Recognition of a Rhodococcus glyoxalase by an antibody Fv

The site on this glyoxalase, from the Rhodococcus erythropolis group, poses a mixed chemical problem. Aromatic side chains project from a helix, while the neighbouring strands and loops intersperse hydrophobic residues with many carboxylates. A binder must cover nonpolar surface without stripping water from charges it cannot compensate.

Target sequence: MAFDISALNPKQQEVVAFWQGYNVPGEWRLGATDERGATEVFMKGDGFEWSILIEPNGEMATQERRDGGEWETGIEI

Starting antibody Fv: VH: QVQLQQPGSELVRPGASVKLSCKASGYTFTSLIMHWVKQRPGQGLEWIGNILVFNGLINYNEKFKRKATLTVDTSSNTAYMELSSLTSEDSAVYFCTVRQKGYWGQGTSVTVSS VL: DVVMTQTPLSLPVSLGDQASISCRSSQSVEYFEGLTALHWYLQKPGQSPKLLIYKASDRFSGVPDRFSGSGSGTDFTLKISRVEAEDLGVYFCSQGVKQPYTFGGGTKLEIK

In silico complex, binder last:
Amino acid sequence: MAFDISALNPKQQEVVAFWQGYNVPGEWRLGATDERGATEVFMKGDGFEWSILIEPNGEMATQERRDGGEWETGIEI
Amino acid sequence: QVQLQQPGSELVRPGASVKLSCKASGYTFTSLIMHWVKQRPGQGLEWIGNILVFNGLINYNEKFKRKATLTVDTSSNTAYMELSSLTSEDSAVYFCTVRQKGYWGQGTSVTVSS
Amino acid sequence: DVVMTQTPLSLPVSLGDQASISCRSSQSVEYFEGLTALHWYLQKPGQSPKLLIYKASDRFSGVPDRFSGSGSGTDFTLKISRVEAEDLGVYFCSQGVKQPYTFGGGTKLEIK
């Protein structure tokens, strides 16, 4: 299944493009969108996984986990 | 504009607990990662931990795991940090901050005095 | 823990001088190649810290262009091209790559 973000707004697509621009090997997956339009996007790499919560205005919060373990708050950038 | 409102000061006795508040406005509270930072003269700035409001995910600095408890109340857009078993070492200014927006609360000065 | 070391501890200047502050980390604060979680804050007397620079070199909204950040890996510099009175205070660097997140000890920018 191809990862398709065309339904996200331009600011949300910019956030995805920012993370994809680092070319970290892994498989991207579109998650749920809530009633406010906030959308989760996941990336699963070798032994790790990201969750990126993306607001309609392009603001984001990240979470990460190792080897299917517990989620932790992500990198502070 | 995001605003983070903290009470200015708290005077508490050794051995007691105190619950510090940080009320967020001007932004969607649920997507925030709220951080707490301790500032003592001569000790610099210390990261205590953070909480992702969306799902309540918490990370603590190991140094503070048995000292601080982070919670949120989404109905009031308020984050809380409870400090337990207070000693003079806990006298400091405590900030809440949101990294995405570069905003800091004004800080709460906690004084532990007998 | 990642130790952040700032130099100098105190930096006396005259208004209009260039100022340069160093921050060195005990290990790389680069999350990926090209993504550095190194940030600079200014704390004015009686105030909370304010974000100046994030990702080593990006100015935060509203920060004058006389502030610039540079560096990579473990060695970072904040420069102020022409110090103004509003720039006085304590500057902190911080890293956001590895928990616990840590801060430099601070550099006090003050008038000679």

All structures and effects on binding described here are computed, not measured. Residues are numbered sequentially along each chain, without an antibody scheme. Binder residues are marked VH or VL, and unmarked residues belong to the target. Each variant is made from, and compared with, the best design so far, called the parent.

1. VH Arg99 is mutated to Lys, VL Tyr31 to Ile and VL Glu33 to Tyr. In the parent, VH Arg99 rests against Glu76, VL Tyr31 hydrogen-bonds to Trp50 and Glu64 and touches Ile75, and VL Glu33 grazes Tyr22. The predicted interface after these mutations is much less stable. No reliable binding geometry emerges, so the loss cannot be traced to one mutation. The starting design remains the parent.

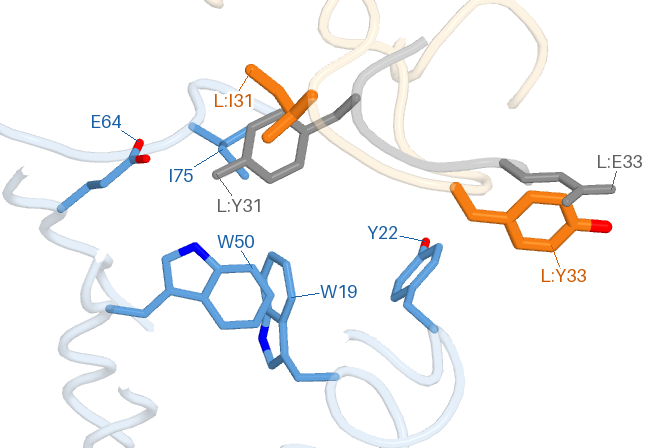
VL Tyr31 to Ile and VL Glu33 to Tyr near Tyr22, Trp50 and Glu64, with old side chains gray, new ones orange and target residues blue. Throughout, dashed lines are the polar contacts of just the one model drawn; only those that persist from model to model count as bonds in the text.

2. VH Phe54, which lies against Leu53 from CDR-H2, is mutated to Tyr. In this variant, interaction with the target is predicted to be favoured. The ring keeps its contact with Leu53 and gains a hydrogen bond to Glu40, suggesting that a hydroxyl suits this border between nonpolar and acidic surface. The variant becomes the parent.

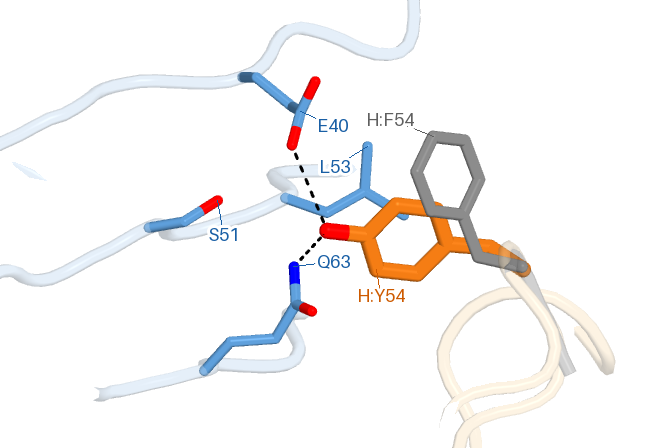
VH Phe54 to Tyr, with Glu40 and Leu53.

3. VH Ile33 in CDR-H1, which touches Ala61, Thr73 and Glu76, is mutated to Trp. Computed binding comes out far weaker than for the parent. The indole hydrogen-bonds to the Thr62 backbone but leaves Glu76, and VH Asn50, VH Leu57 and VH Asn59 lose packing around Glu72 and Thr73. Its bulk probably disturbs the fit of CDR-H2.

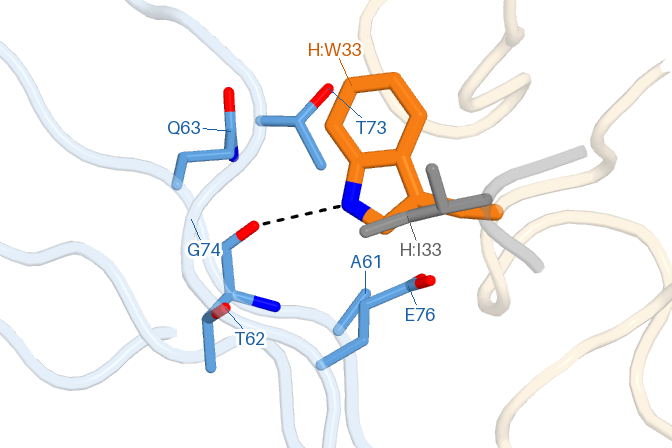
VH Ile33 to Trp, with Ala61, Thr62, Thr73 and Glu76.

4. VL Leu35 in CDR-L1, nestled among Trp19, Tyr22, Ile75 and Ile77, is mutated to Ile. Introduced into the parent, this produces a large loss in predicted binding. Only the Tyr22 contact survives, and VL Phe32 loses its own contact with that ring. Since the two side chains are isomers, the position of the branch seems to matter more than hydrophobicity alone.

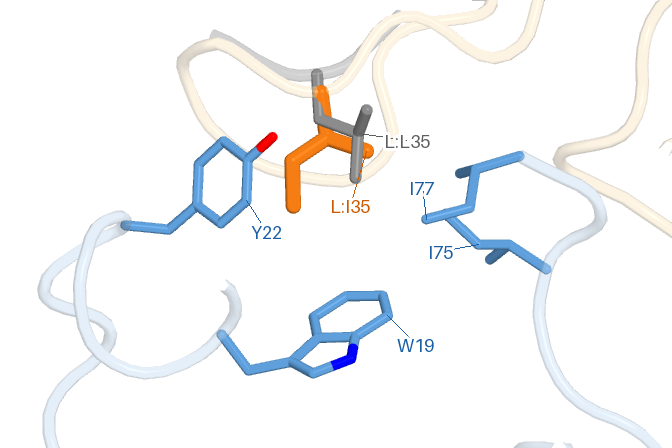
VL Leu35 to Ile, with Trp19, Tyr22, Ile75 and Ile77.

5. VH Ser31 is mutated to Val, VL Gly34 to Phe and VL Tyr101 to Phe. The serine touches Glu55, the glycine just reaches Tyr22, and the binder's tyrosine skims Thr73 and Gly74. Together the mutations are expected to impair binding. VH Val31 meets Leu53, Glu55 and Glu59, VL Phe34 meets Tyr22 and Val24, and VL Phe101 meets Glu76. However, VH Tyr54 loses its bond to Glu40, and VL Phe32 parts from Tyr22. Nonpolar groups beside carboxylates may be costly, although no mutation is isolated here.

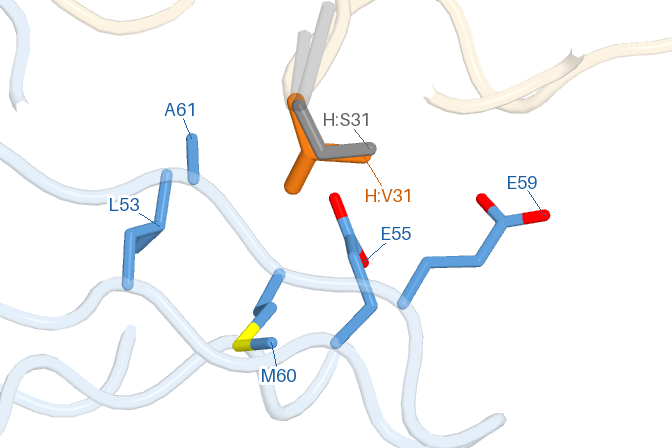
VH Ser31 to Val, with Leu53, Glu55 and Glu59.

6. VH Tyr27 in CDR-H1, which leans on Glu59, is mutated to Asp. The modelled interface after this mutation is much less stable. The Glu59 contact gives way to a backbone hydrogen bond with Arg36, and new VL contacts at Glu76 and Ile77 do not compensate. Losing the ring and adding negative charge near an acidic surface are both plausible causes.

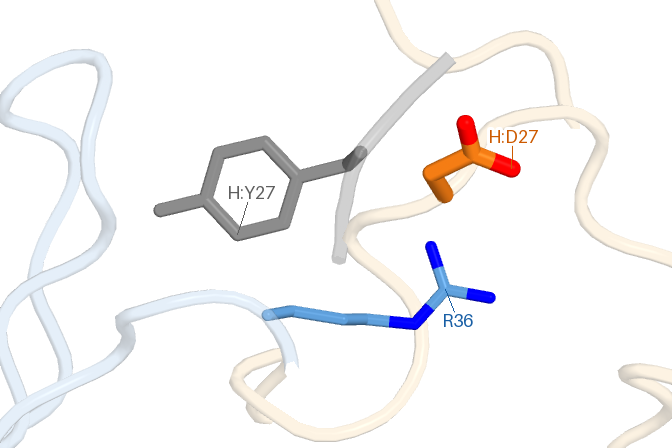
VH Tyr27 to Asp near Arg36, with the parent laid onto the variant's pose.

7. VL Tyr31 is mutated to Leu, VL Phe32 to Ile and VL Tyr101 to His. The first bonds to Glu64 and touches Ile75, the second covers Trp19, Tyr22, Val24 and Trp50, and the third brushes Thr73 and Gly74. In this variant, interaction is predicted to be strongly disfavoured. The complex is too uncertain to yield contacts, but the target's aromatic patch may need the broad rings removed from CDR-L1.

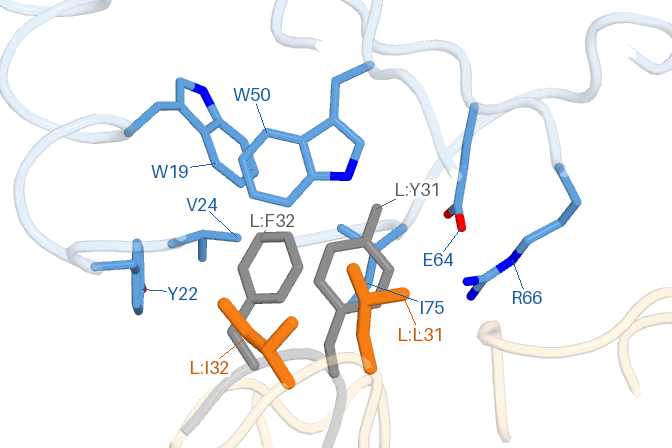
VL Phe32 to Ile and VL Tyr31 to Leu, with Trp19, Tyr22, Trp50 and Glu64.

8. VH Tyr27 is mutated to Asn, VH Leu52 to Glu and VH Leu57 to His. The tyrosine contacts Glu59, both leucines contact Gln63, and VH Leu57 also lies along Trp71, Glu72 and Thr73. With these mutations, computed binding comes out far weaker than for the parent. The Fv cannot be placed with confidence. Exchanging packing surfaces for more polar groups may be responsible, but the separate effects are unknown.

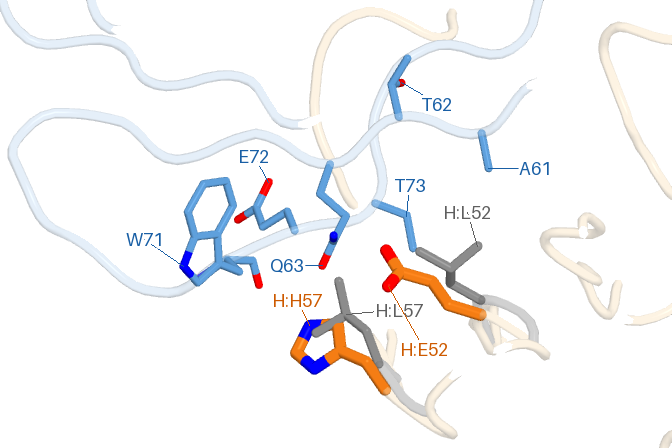
VH Leu57 to His and VH Leu52 to Glu near Gln63, Trp71, Glu72 and Thr73, with the variant laid onto the parent's pose.

9. VL Tyr31, which hydrogen-bonds to Glu64 and touches Ile75, is mutated to Phe. Introduced into the parent, this produces a loss in predicted binding. The ring sits against Trp50 and Ile75 but no longer engages Glu64. Because only the hydroxyl is removed, its bond to the carboxylate probably contributes, which would also fit the losses with Ile and Leu here.

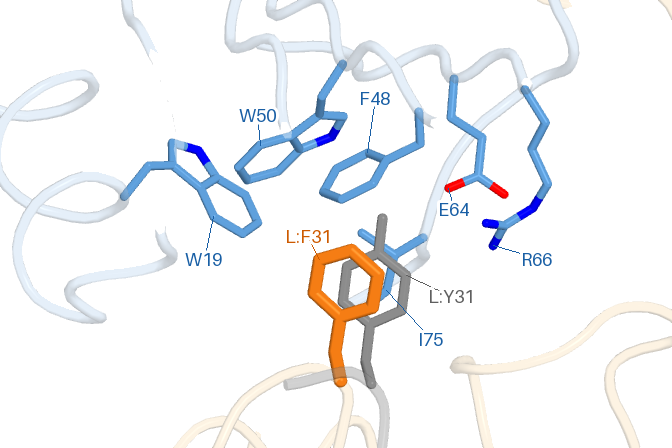
VL Tyr31 to Phe, with Trp50, Glu64 and Ile75.

10. VL Gln99 in CDR-L3, which touches Glu72 and hydrogen-bonds to the backbone and side chain of Thr73, is mutated to Lys. The mutation is expected to improve binding. Lysine keeps the backbone bond and forms a salt bridge with Glu72. Charge pairing apparently outweighs the loss of the side-chain bond to Thr73 and of the bond from VH Tyr54 to Glu40. This variant becomes the parent.

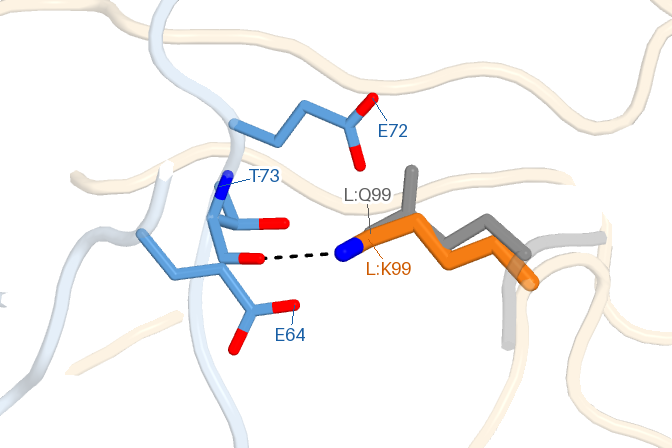
VL Gln99 to Lys, with Glu64, Glu72 and Thr73.

11. VH Ser31, which now touches Glu55 and hydrogen-bonds to Glu59, is mutated to Lys. The predicted interface after this mutation is much less stable. Lysine forms a salt bridge with Asp34 and lies against Leu53 and Glu55, but the Glu59 bond disappears, as does that from VH Gln100 to the Met60 backbone. Complementary charge seems insufficient where a small polar residue already fits.

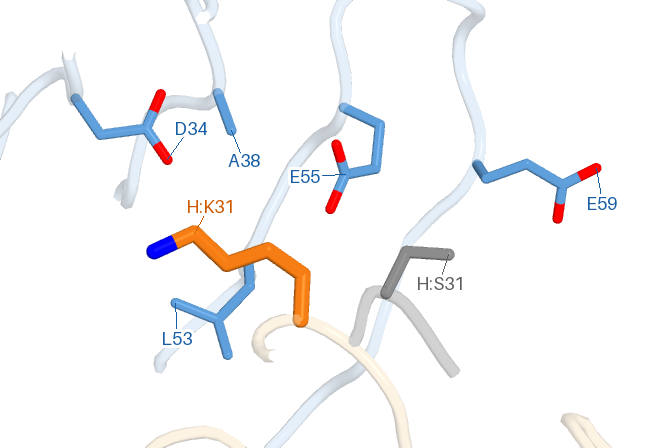
VH Ser31 to Lys, with Asp34, Leu53, Glu55 and Glu59.

12. VH Ile33, still against Ala61, Thr73 and Glu76, is mutated to Tyr. In this variant, interaction is predicted to be strongly disfavoured. Like tryptophan, tyrosine bonds to the Thr62 backbone and gives up Glu76. VH Leu57 also loses contact with Thr73, and VH Asn59 loses its bond to that side chain. The repeated pattern suggests too little room for a large ring.

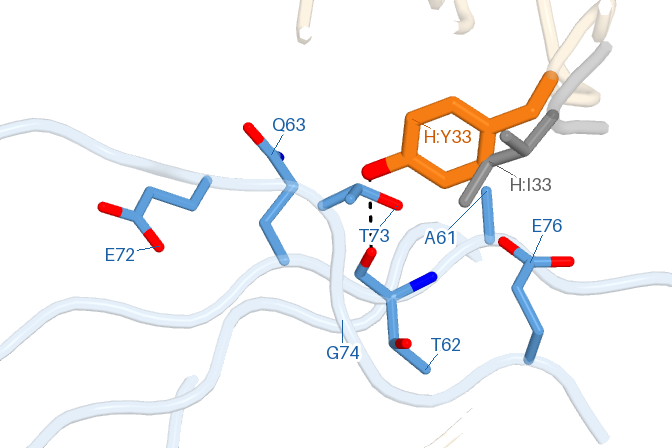
VH Ile33 to Tyr, with Ala61, Thr62, Thr73 and Glu76.

13. VH Ser31 is mutated to Arg, VL Tyr31 to Phe and VL Lys99 back to Gln. In the parent, the serine bonds to Glu59, the tyrosine bonds to Trp50 and Glu64, and the lysine pairs with Glu72. Computed binding comes out far weaker than for the parent. There is no dependable structure to interpret, though each mutation repeats or resembles a choice that fares worse in an earlier single comparison.

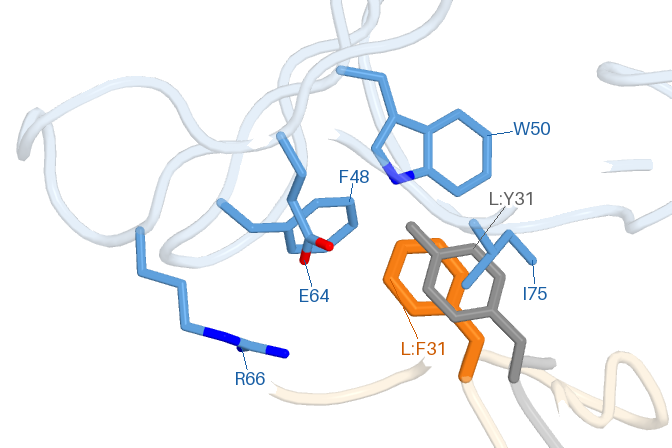
VL Tyr31 to Phe, with Phe48, Trp50, Glu64 and Ile75.

14. VH Thr30 is mutated to Arg, VH Arg99 to Phe and VL Ala37 to Leu. The threonine hydrogen-bonds to Arg36, VH Arg99 touches Glu76 and Ile77 and bonds to the latter's backbone, and the alanine touches Ile75. Introduced into the parent, these mutations produce a gain in predicted binding. VH Arg30 forms salt bridges with Asp34 and Glu55, despite lying near the like charge of Arg36. VH Phe99 only grazes Glu76, and VL Leu37 stays on Ile75. Elsewhere, VH Tyr54 bonds to Asp34, VL Phe32 reaches Trp19 and VL Lys99 also pairs with Glu64. The new ion pairs are a plausible cause, but credit belongs to the set, which passes whole into the new parent.

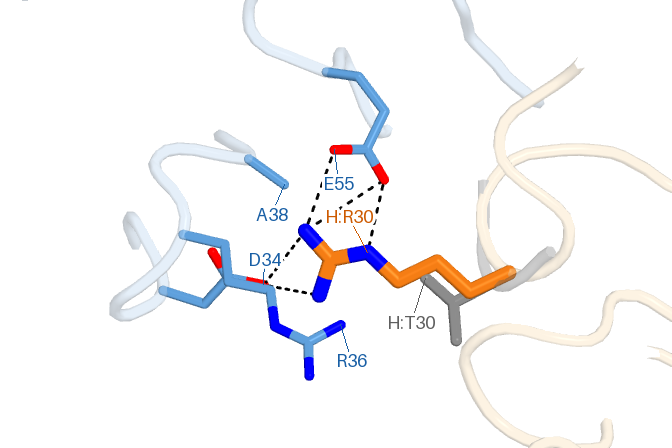
VH Thr30 to Arg, with Asp34, Arg36 and Glu55.

15. VH Gln100 in CDR-H3, which hydrogen-bonds to the Met60 backbone, is mutated to Asn. This is expected to impair binding. The shorter amide touches Glu76 instead, VH Lys101 loses its salt bridge with Glu59, and VH Tyr54 loses its bond to Asp34. Glutamine's extra methylene probably supplies the reach to Met60.

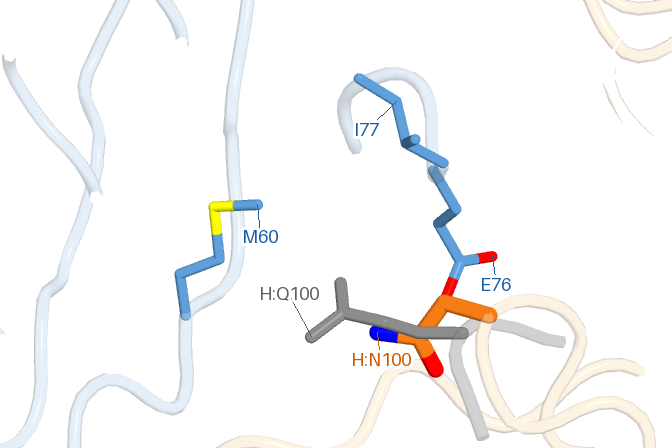
VH Gln100 to Asn, with Met60, Glu76 and Ile77.

16. VH Leu57 in CDR-H2, which spans Gln63, Trp71, Glu72 and Thr73, is mutated to Asp. The modelled interface after this mutation is less stable. Aspartate hydrogen-bonds to Gln63 but abandons the other contacts, and VL Lys99 loses its pairing with Glu64. A short anion is probably a poor replacement for nonpolar surface beside Trp71 and Glu72.

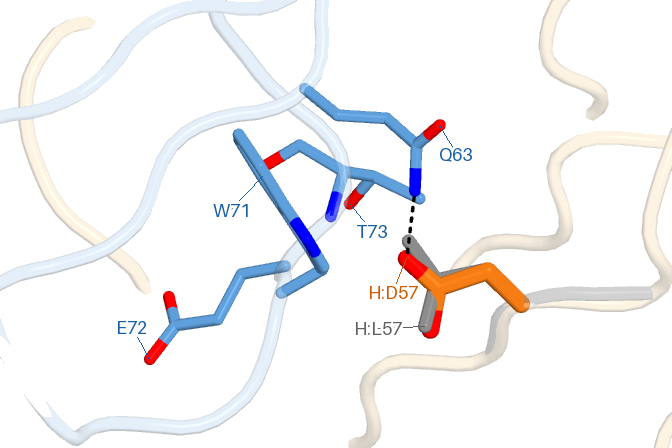
VH Leu57 to Asp, with Gln63, Trp71, Glu72 and Thr73.

The best design overall is variant 14, which is predicted to bind far better than the starting Fv. It carries VH Thr30 to Arg, VH Phe54 to Tyr, VH Arg99 to Phe, VL Ala37 to Leu and VL Gln99 to Lys.

Final sequence: VH: QVQLQQPGSELVRPGASVKLSCKASGYTFRSLIMHWVKQRPGQGLEWIGNILVYNGLINYNEKFKRKATLTVDTSSNTAYMELSSLTSEDSAVYFCTVFQKGYWGQGTSVTVSS VL: DVVMTQTPLSLPVSLGDQASISCRSSQSVEYFEGLTLLHWYLQKPGQSPKLLIYKASDRFSGVPDRFSGSGSGTDFTLKISRVEAEDLGVYFCSQGVKKPYTFGGGTKLEIK

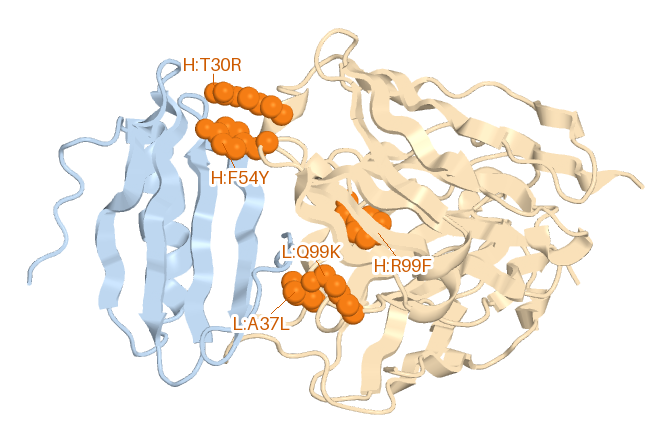
The final complex, with the target pale blue, the binder pale orange and side chains that differ from the start as orange spheres.

Against this target, the predictions favour closely fitted nonpolar contacts combined with well-placed partners for the carboxylates. In CDR-L1, that means Tyr at VL 31 to bond to Glu64, Leu at VL 35 against Tyr22 and Ile77, and probably an aromatic ring at VL 32 over Trp19 and Trp50. Around Thr73, they favour compact Ile at VH 33 and nonpolar Leu at VH 57. The preferred hydrogen-bonding residues are small Ser at VH 31, Tyr at VH 54 and the longer amide, Gln, at VH 100. Positive charge is favoured at VL 99, facing Glu64 and Glu72, and possibly at VH 30, facing Asp34 and Glu55, although that mutation is seen only in combination.

The predictions disfavour large rings at VH 33, long cations at VH 31, aspartate in place of VH Tyr27 or VH Leu57, and even conservative changes that remove a bonded hydroxyl, move a branch or shorten a side chain. A new hydrogen bond or salt bridge appears to help only when the surrounding fit largely survives.